# Reading a nanobody interface with GroES

The target is the bacterial co-chaperonin GroES, which caps the GroEL chamber where proteins fold.

Target sequence: MKIRPLDDRVVVEPSEPEEKTAGGIVLPDTAREKPLHGKVIAAGPGKLLEKSGERGKMSVKVGDTVIYGKYSGTEVELEGEKYVILRESDILAIQE

Starting nanobody (VHH) sequence: EVQLVESGGGLVQPGGSLRLSCAASGFLVNYSSVSWVRQAPGKGLEWIGKIFALGVTEYNPSLKSLVTISRDNSKNTLYLQMNSLRAEDTATYYCAKLRHGFRSDAYNIGALAYWGQGTTVTVSS

Predicted structure:
């Protein structure tokens, strides 16, 4: 099975696991605000620009480490492993 | 069940090259992340690098020029190519994986849950 993100989407492998207390309690607002980072494993061709019909240039590429919000994007499962699909606008920064 | 089996270690002369193999079962290497780690005699564990799903790699900066991680999806096997070997590269080499669905920073070897038995490389003239 192969995955090919469309438009300005990227597939990201998150770097950090889900944070829980010993009792399984999810931490409150502080945990929700903590950004995540991950590795871009696939990237789309760019957003289709209606005016020109051309694709916008992607600011991120495969191999980049990106910083994004904890609840951004859509989680997907590929062969039992979890990844997140983000739009370019969901990405806060590229970590260099 | 997840299993990792390293092979290809042995005695090699300084300046030589060696390719180690990591045969994986219980998961598909194309859709998983696997790390290489080594331990020199009397030393702690040292992270070498990680291959991510779909083939992206990240390396320990101190080893980046000496090593290359690759895989063969048809054999479900990972490789560690090492070049220009020196006596300080003498170590037991492991491949290791996080538990299914878990994630961690690439360099964080304490989170790795499945380990092979290791293969020993000795660099000696």
């Amino acid at each position: 099975m192969k995955i090919r993100p469309l438009d300005d989407r990227v597939v990201v492998e998150p770097s950090e696991p889900e944070e829980k207390t010993a009792g399984g309690i999810v931490l409150p607002d502080t945990a929700r605000e903590k950004p995540l980072h991950g590795k871009v494993i696939a990237a789309g061709p760019g957003k289709l620009l209606e005016k020109s019909g051309e694709r916008g240039k992607m600011s991120v590429k495969v191999g980049d480490t990106v910083i994004y919000g904890k609840y951004s994007g859509t989680e997907v499962e590929l062969e039992g492993e979890k990844y997140v699909i983000l739009r370019e606008s969901d990405i806060l920064a590229i970590q260099e | 069940e997840v299993q990792l089996v390293e092979s290809g270690g042995g005695l090699v002369q300084p300046g030589g090259s060696l390719r180690l193999s990591c045969a994986a079962s219980g998961f598909l290497v194309n859709y998983s992340s696997v790390s290489w780690v080594r331990q020199a005699p009397g030393k702690g564990l040292e992270w070498i690098g990680k291959i991510f799903a779909l083939g992206v790699t990240e390396y320990n900066p101190s080893l980046k020029s000496l090593v290359t991680i690759s895989r063969d999806n048809s054999k479900n096997t990972l490789y560690l190519q090492m070049n220009s070997l020196r006596a300080e590269d003498t170590a037991t080499y492991y491949c290791a994986k996080l538990r299914h669905g878990f994630r961690s920073d690439a360099y964080n070897i304490g989170a790795l849950a499945y380990w092979g038995q290791g293969t020993t490389v000795t660099v000696s003239s």

The site spans several GroES strands and their adjoining loops. It includes acidic Glu13, Glu79 and Glu81, basic Lys39, and the largely nonpolar Met1, Ile3, Ile41, Leu78 and Tyr83. All three of the nanobody's binding loops, CDR1, CDR2 and CDR3, reach it. Residues are numbered sequentially along each chain, not by an antibody scheme.

Every structure and binding outcome here is a computed prediction, with no affinity measurement behind it. Each candidate is made from, and compared with, the best design so far, called the template. Mutations are always in the nanobody.

## CDR3 and CDR2 on the target's strands and loops

Problem: The binder's Ser104, in CDR3, only grazes the target's Ser15. What does S104D do?

Solution: Predicted binding is far weaker, and the starting design remains the template. No reliable pose emerges, so there are no new contacts to inspect. An added negative charge may be unwelcome near the target's Glu16, or the loop may depend on serine itself.

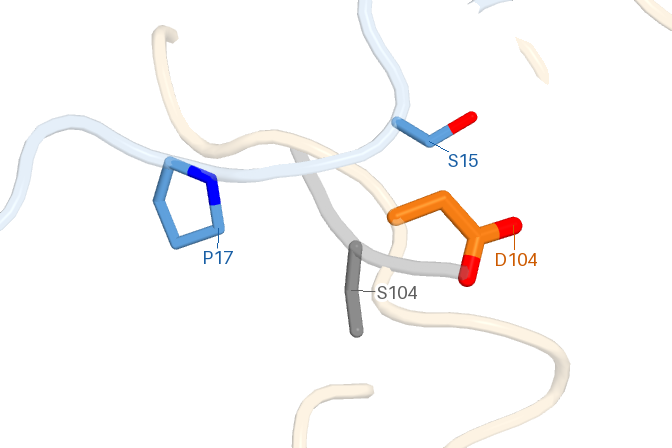
S104D is laid onto the template's pose near the target's Ser15 and Pro17, with the old side chain gray, the new one orange and target residues blue. The close-ups each come from a single predicted structure, whose polar contacts are dashed; the text follows the consensus of the predictions, so the two can differ.

Problem: Leu54 in CDR2 rests against the target's Ile41. How does the larger, aromatic side chain of L54F fare?

Solution: Predicted affinity is about the same, and the template is kept. Phe54 reaches the target's Ile3 as well as Ile41, but CDR3 loses contacts with the target's Glu81 and His37. The gain and the losses may cancel.

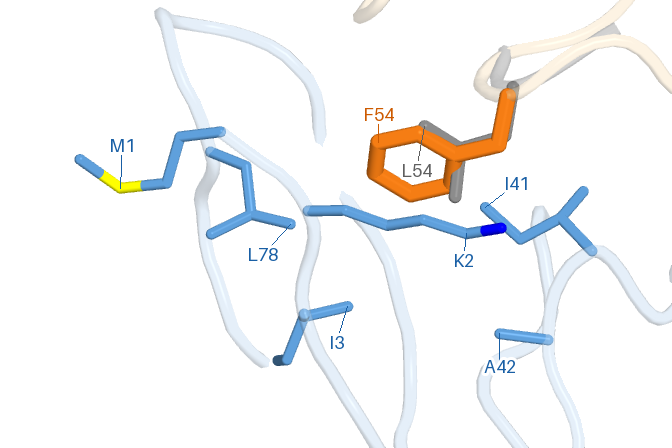
L54F is shown with the target's Ile3, Ile41 and Leu78.

Problem: Arg103 in CDR3 lies along the target's Glu13, Pro14 and Ser15, forms a salt bridge with Glu81 and hydrogen-bonds to the backbone of Lys82. What follows from R103F?

Solution: The mutation is predicted to destabilize the complex greatly and is dropped. The nanobody cannot be placed with confidence. A phenyl ring offers neither positive charge nor hydrogen-bond donors, which probably matter more here than bulk.

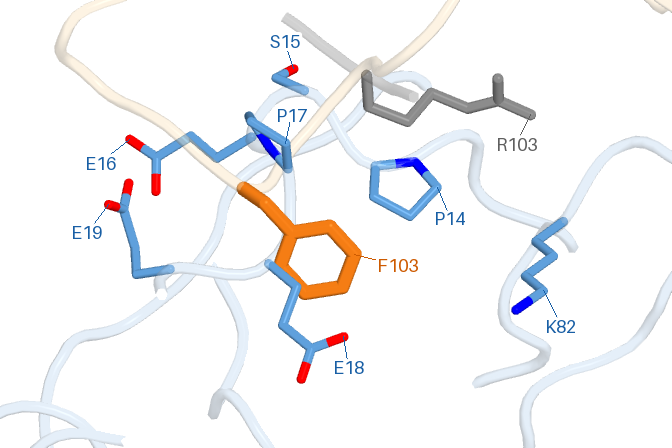
R103F is overlaid on the template's pose beside the target's Pro14, Ser15 and Lys82.

## CDR1 and CDR2 around the target's Glu79 and Ile41

Problem: Leu28 in CDR1 leans on the target's Glu79. What happens when L28T makes it smaller and more polar?

Solution: The modelled interface improves, and L28T enters the template. Thr28 makes only glancing contact with Glu79, so added contacts do not explain the gain. Threonine may simply suit a charged neighbour better than oily leucine does.

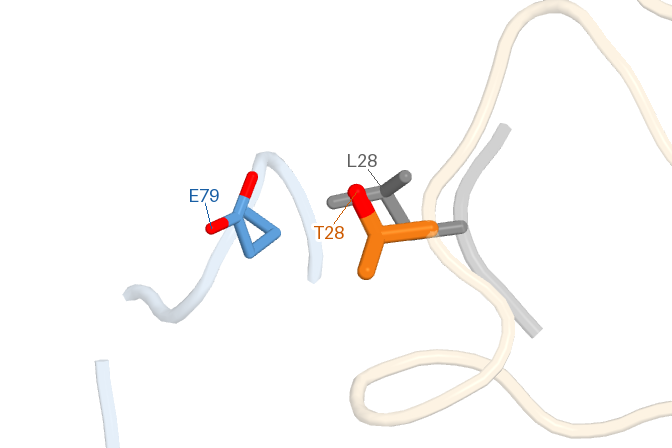
L28T is shown next to the target's Glu79.

Problem: In CDR2, Phe52 sits against the target's Glu13 and Lys39, and the binder's Leu54 against the target's Ile41. What do F52Y and L54F do together?

Solution: Predicted affinity rises, and both mutations are carried forward. Tyr52 keeps the old partners and adds Ile41, while Phe54 meets the target's Lys2, Ile41 and Leu78. Elsewhere, the binder's Ser32 regains a hydrogen bond to the target's Glu81, and the binder's Val56 slips off Ile41. The two rings plausibly cover the nonpolar patch more fully. L54F alone is neutral on an earlier template, but F52Y is never tested alone, so the credit goes to the pair.

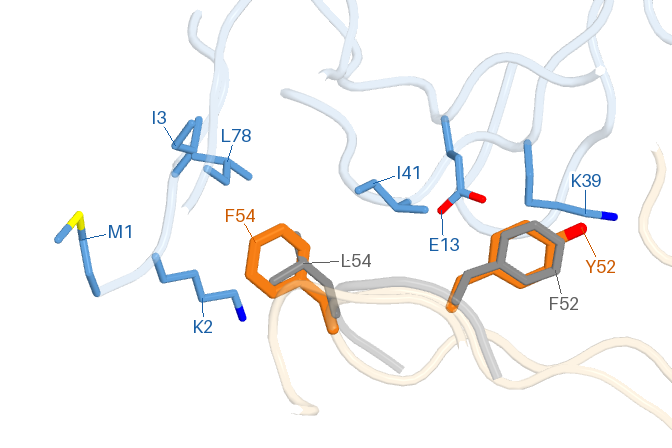
F52Y and L54F are shown with the target's Lys2, Glu13, Lys39, Ile41 and Leu78.

Problem: The binder's Tyr52 now spans the target's Glu13, Lys39 and Ile41. What is the effect of Y52I?

Solution: Predicted binding is much weaker, so tyrosine stays. The candidate has no convincing bound arrangement. Both phenylalanine and tyrosine are accommodated here, which suggests that a flat ring covers these side chains in a way that shorter, branched isoleucine cannot.

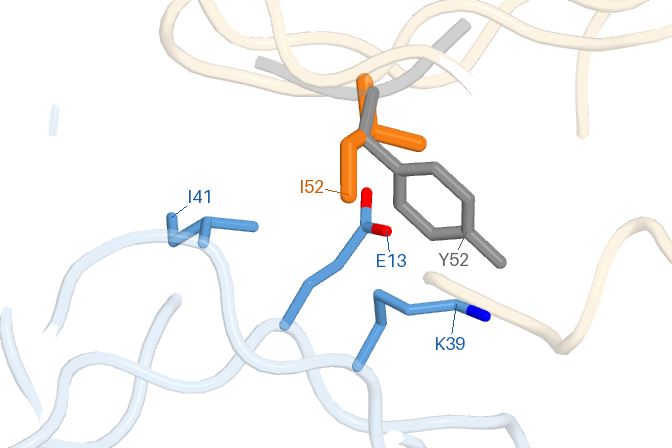
Y52I is shown among the target's Glu13, Lys39 and Ile41.

Problem: Tyr31 in CDR1 nestles against the target's Met1, Leu78 and Glu79. Its hydroxyl hydrogen-bonds to the Met1 backbone, and its own backbone to the target's Tyr83. How does Y31E compare?

Solution: The modelled interface deteriorates sharply, and the template keeps Tyr31. No dependable pose is found. Glutamate likely gives up the ring's packing while bringing a like charge close to Glu79.

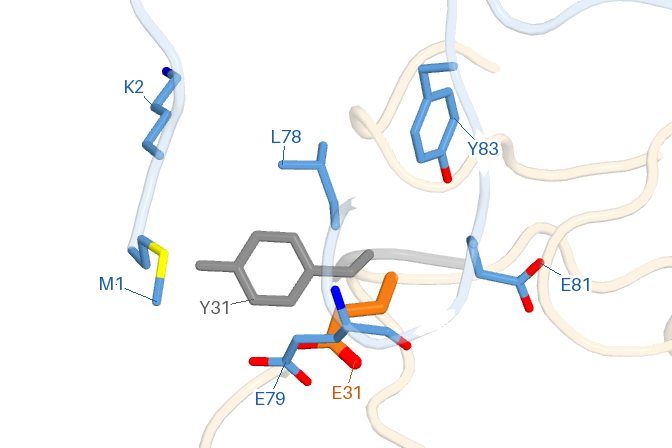
Y31E is laid onto the template's pose near the target's Met1, Leu78, Glu79 and Tyr83.

Problem: Ser32 in CDR1 hydrogen-bonds to the target's Glu81. What comes of placing a positive charge there with S32K?

Solution: Predicted affinity falls steeply, and serine is retained. The model settles on no trustworthy complex. Although the charges are complementary, lysine may be too long for the space, and Glu81 already pairs with the binder's Lys97 and Arg103.

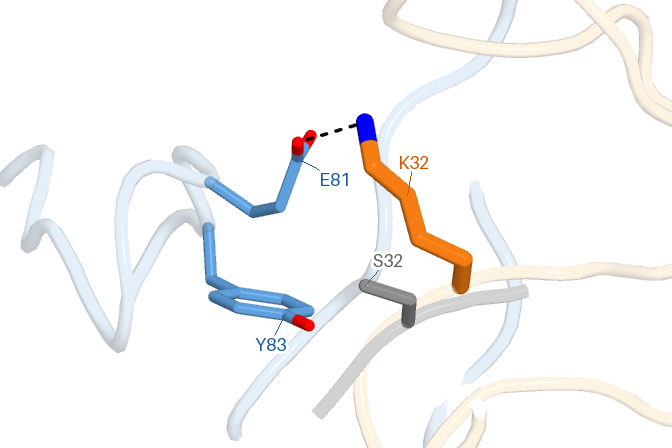
S32K is shown beside the target's Glu81 and Tyr83.

## Near the target's Ser15 and N-terminus

Problem: In the current template, Asp105 in CDR3 just brushes the target's Ser15 and Glu16. What does D105P change?

Solution: It is predicted to stabilize the complex and joins the template. Pro105 has only a faint contact with Ser15, so the contacts explain little. Proline may stiffen the loop in a useful shape, and removing a negative charge near Glu16 may also help.

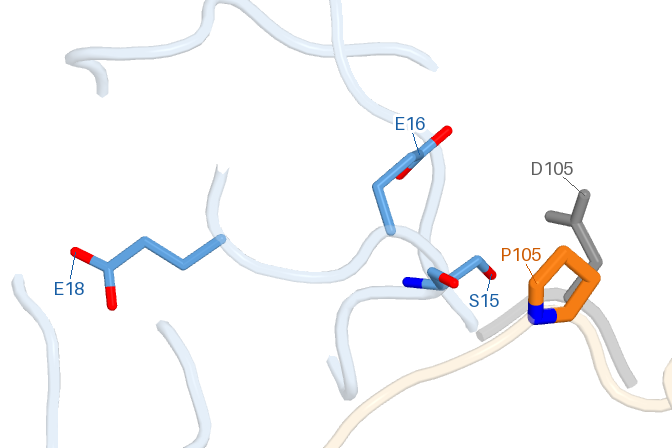
D105P is shown with the target's Ser15, Glu16 and Glu18.

Problem: The binder's Tyr31 touches the target's Met1 and Glu79 and hydrogen-bonds with Met1 and Tyr83. The binder's Phe54 covers the target's Lys2, Ile41 and Leu78. How do Y31F and F54D fare together?

Solution: The pair is predicted to weaken binding greatly, and neither mutation is kept. No credible pose remains. Y31F removes a hydrogen-bonding hydroxyl and F54D puts a charge against nonpolar residues, but this candidate cannot separate their effects.

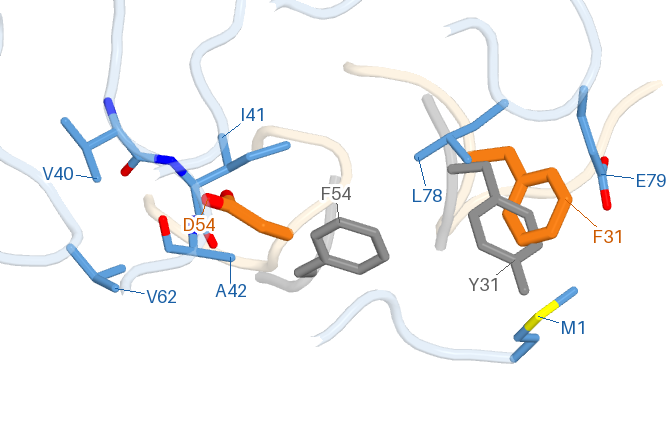
Y31F and F54D are overlaid on the template's pose near the target's Met1, Ile41, Leu78 and Glu79.

Problem: Asn30 in CDR1 has no lasting contact with GroES, while Val56 in CDR2 touches the target's Lys39, Ile41 and Gly63. What results from N30H with V56L?

Solution: Predicted binding is far weaker, leaving the template unchanged. His30 skims the target's Met1 and Lys2, and Leu56 keeps Lys39 and Gly63 but loses Ile41. The binder's Tyr31 and Arg103 gain packing on the target's Leu78 and Ser15, respectively. These modest shifts do not explain so large a drop, and neither mutation can be singled out.

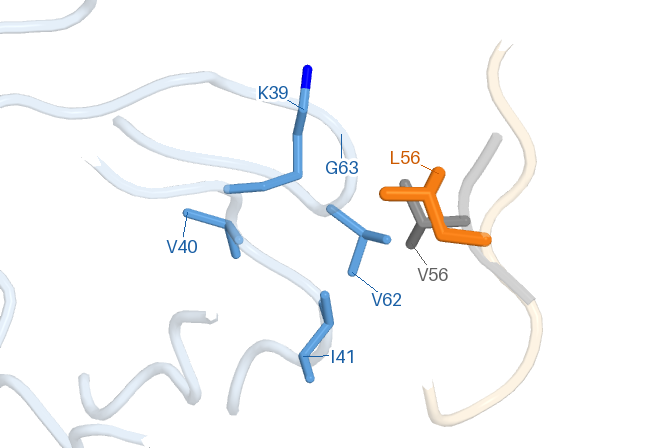
V56L is shown with the target's Lys39, Ile41 and Gly63.

Problem: The backbone of the binder's Ser104 now hydrogen-bonds to that of the target's Ser15. What happens when S104G removes the side chain?

Solution: Predicted affinity falls a long way, and Ser104 stays. The backbone bond survives, so the contacts do not account for the result. Glycine may loosen the loop. Since aspartate also does poorly, serine's small, neutral side chain may help set the local shape.

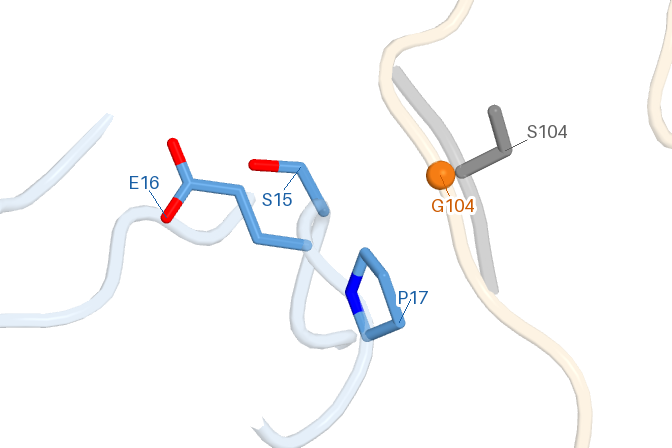
S104G is shown alongside the target's Ser15, Glu16 and Pro17.

## The target's Glu81 region and Ile41 patch

Problem: His100 in CDR3 hydrogen-bonds to the target's Glu81. What does the nonpolar replacement H100I do?

Solution: Predicted binding is stronger, and this candidate becomes the template. Ile100 lies against the target's Gly80 and Glu81. In CDR1, Thr28 gains a backbone hydrogen bond to the target's Glu79, and the binder's Tyr31 gains contact with the target's Leu78. Glu81 has several other polar partners, so a snug fit may be worth more here than another hydrogen bond.

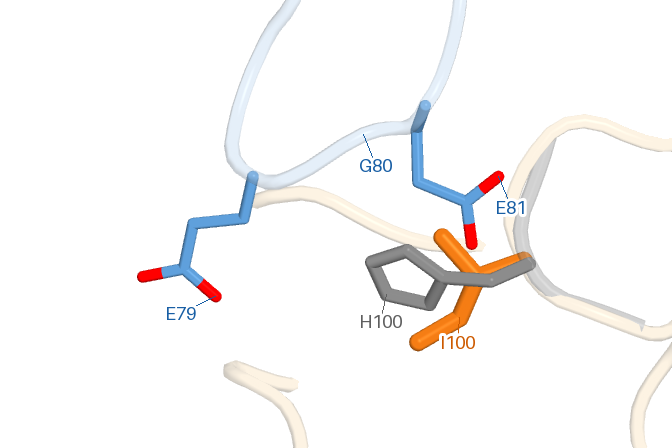
H100I is shown with the target's Glu79, Gly80 and Glu81.

Problem: The binder's Phe54 now contacts the target's Lys2, Ile3, Ile41 and Leu78. Where does F54S leave the interface?

Solution: The modelled interface deteriorates severely, and the mutation is discarded. The nanobody's placement becomes uncertain. Small, polar serine presumably leaves bare the nonpolar surface that the ring buries.

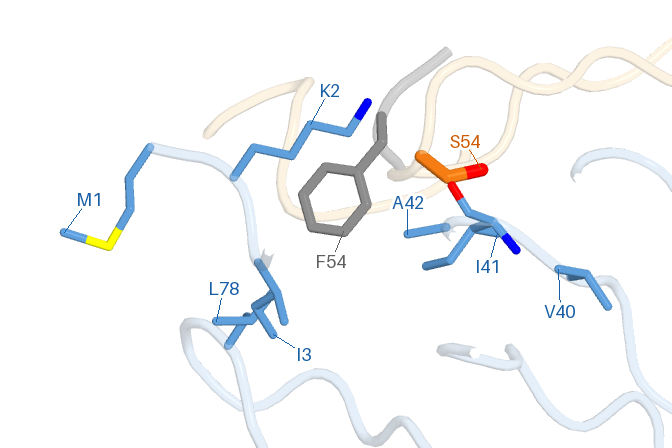
F54S is laid onto the template's pose near the target's Lys2, Ile3, Ile41 and Leu78.

Problem: The binder's Thr28 hydrogen-bonds to the target's Glu79 through both backbone and side chain, and its Phe54 sits on the target's Lys2, Ile3, Ile41 and Leu78. What do T28H and F54V do in combination?

Solution: Together they are predicted to destabilize the complex greatly, and the template stands. No pose is secure enough to read contacts from. Histidine may not reproduce threonine's bonding geometry, and valine may be too short to span the patch, but either or both could be responsible.

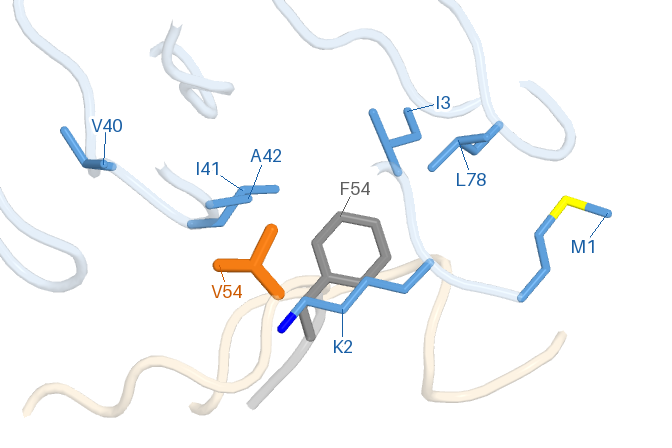
F54V is overlaid on the template's pose by the target's Lys2, Ile3, Ile41 and Leu78.

Problem: Ser33 in CDR1 hydrogen-bonds to the target's Glu13. How does S33K turn out?

Solution: Predicted affinity falls sharply, so serine remains. Lys33 does lie against Glu13 and forms salt bridges with it and the target's Glu81. However, the binder's Ser32 and Tyr52 lose their packing against the target's Glu81 and Ile41, respectively. The long side chain may displace its neighbours, at a cost that the salt bridges do not repay.

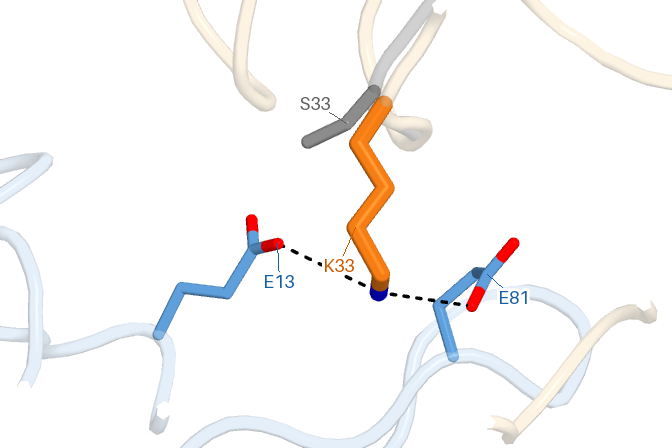
S33K is shown with the target's Glu13 and Glu81.

Problem: With the binder's Phe54 resting on the target's Lys2, Ile3, Ile41 and Leu78, what does F54D do alone?

Solution: It is predicted to weaken binding greatly and is not adopted. No well-defined complex results. Despite the nearby Lys2, a carboxylate is probably costly to bury on this mostly nonpolar patch. F54D could therefore suffice to explain its earlier result with Y31F, whose own effect remains unknown.

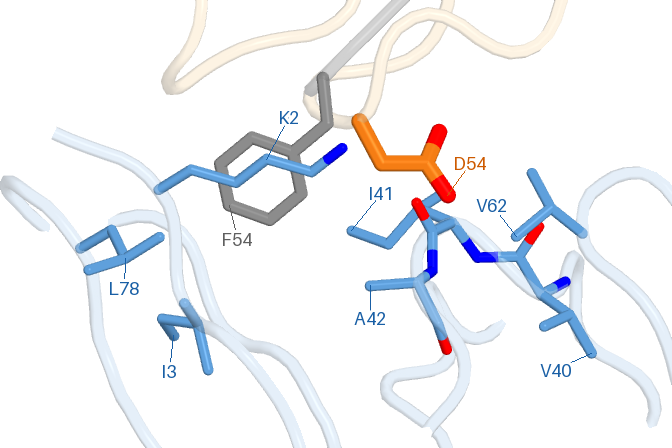
F54D is laid onto the template's pose among the target's Lys2, Ile3, Ile41 and Leu78.

## The interface as a whole

The best design in the series carries L28T, F52Y, L54F, H100I and D105P. Its predicted binding is far stronger than that of the start, and its interface is modelled with confidence.

Final sequence: EVQLVESGGGLVQPGGSLRLSCAASGFTVNYSSVSWVRQAPGKGLEWIGKIYAFGVTEYNPSLKSLVTISRDNSKNTLYLQMNSLRAEDTATYYCAKLRIGFRSPAYNIGALAYWGQGTTVTVSS

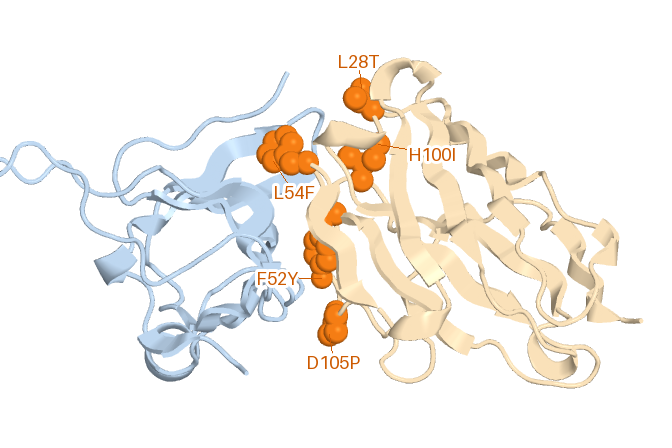
The whole final complex is shown with GroES pale blue, the nanobody pale orange and the side chains that differ from the start as orange spheres.

On the nonpolar part of the site, the predictions favor broad side chains. Binder position 54 suits a large hydrophobic residue, with phenylalanine covering the target's Lys2, Ile3, Ile41 and Leu78. Position 52 suits an aromatic ring across the target's Glu13, Lys39 and Ile41, and tyrosine at 31 supplies both packing and a hydrogen bond at the target's N-terminus.

On the charged part, the favored design pairs the binder's Arg103 and Lys97 with the target's Glu81, its Lys50 with the target's Glu13, and its Glu58 with the target's Lys39, although only Arg103 among these is probed by mutation. Small serines at binder positions 32 and 33 hydrogen-bond to the same two target glutamates. Around this core, the predictions prefer threonine at 28, isoleucine at 100, serine at 104 and proline at 105.

They disfavor small polar or acidic residues at 54, isoleucine at 52, glutamate at 31, phenylalanine at 103, and aspartate or glycine at 104. They also disfavor lysine at 32 or 33, which suggests that even on an acidic surface a positive charge needs room to fit.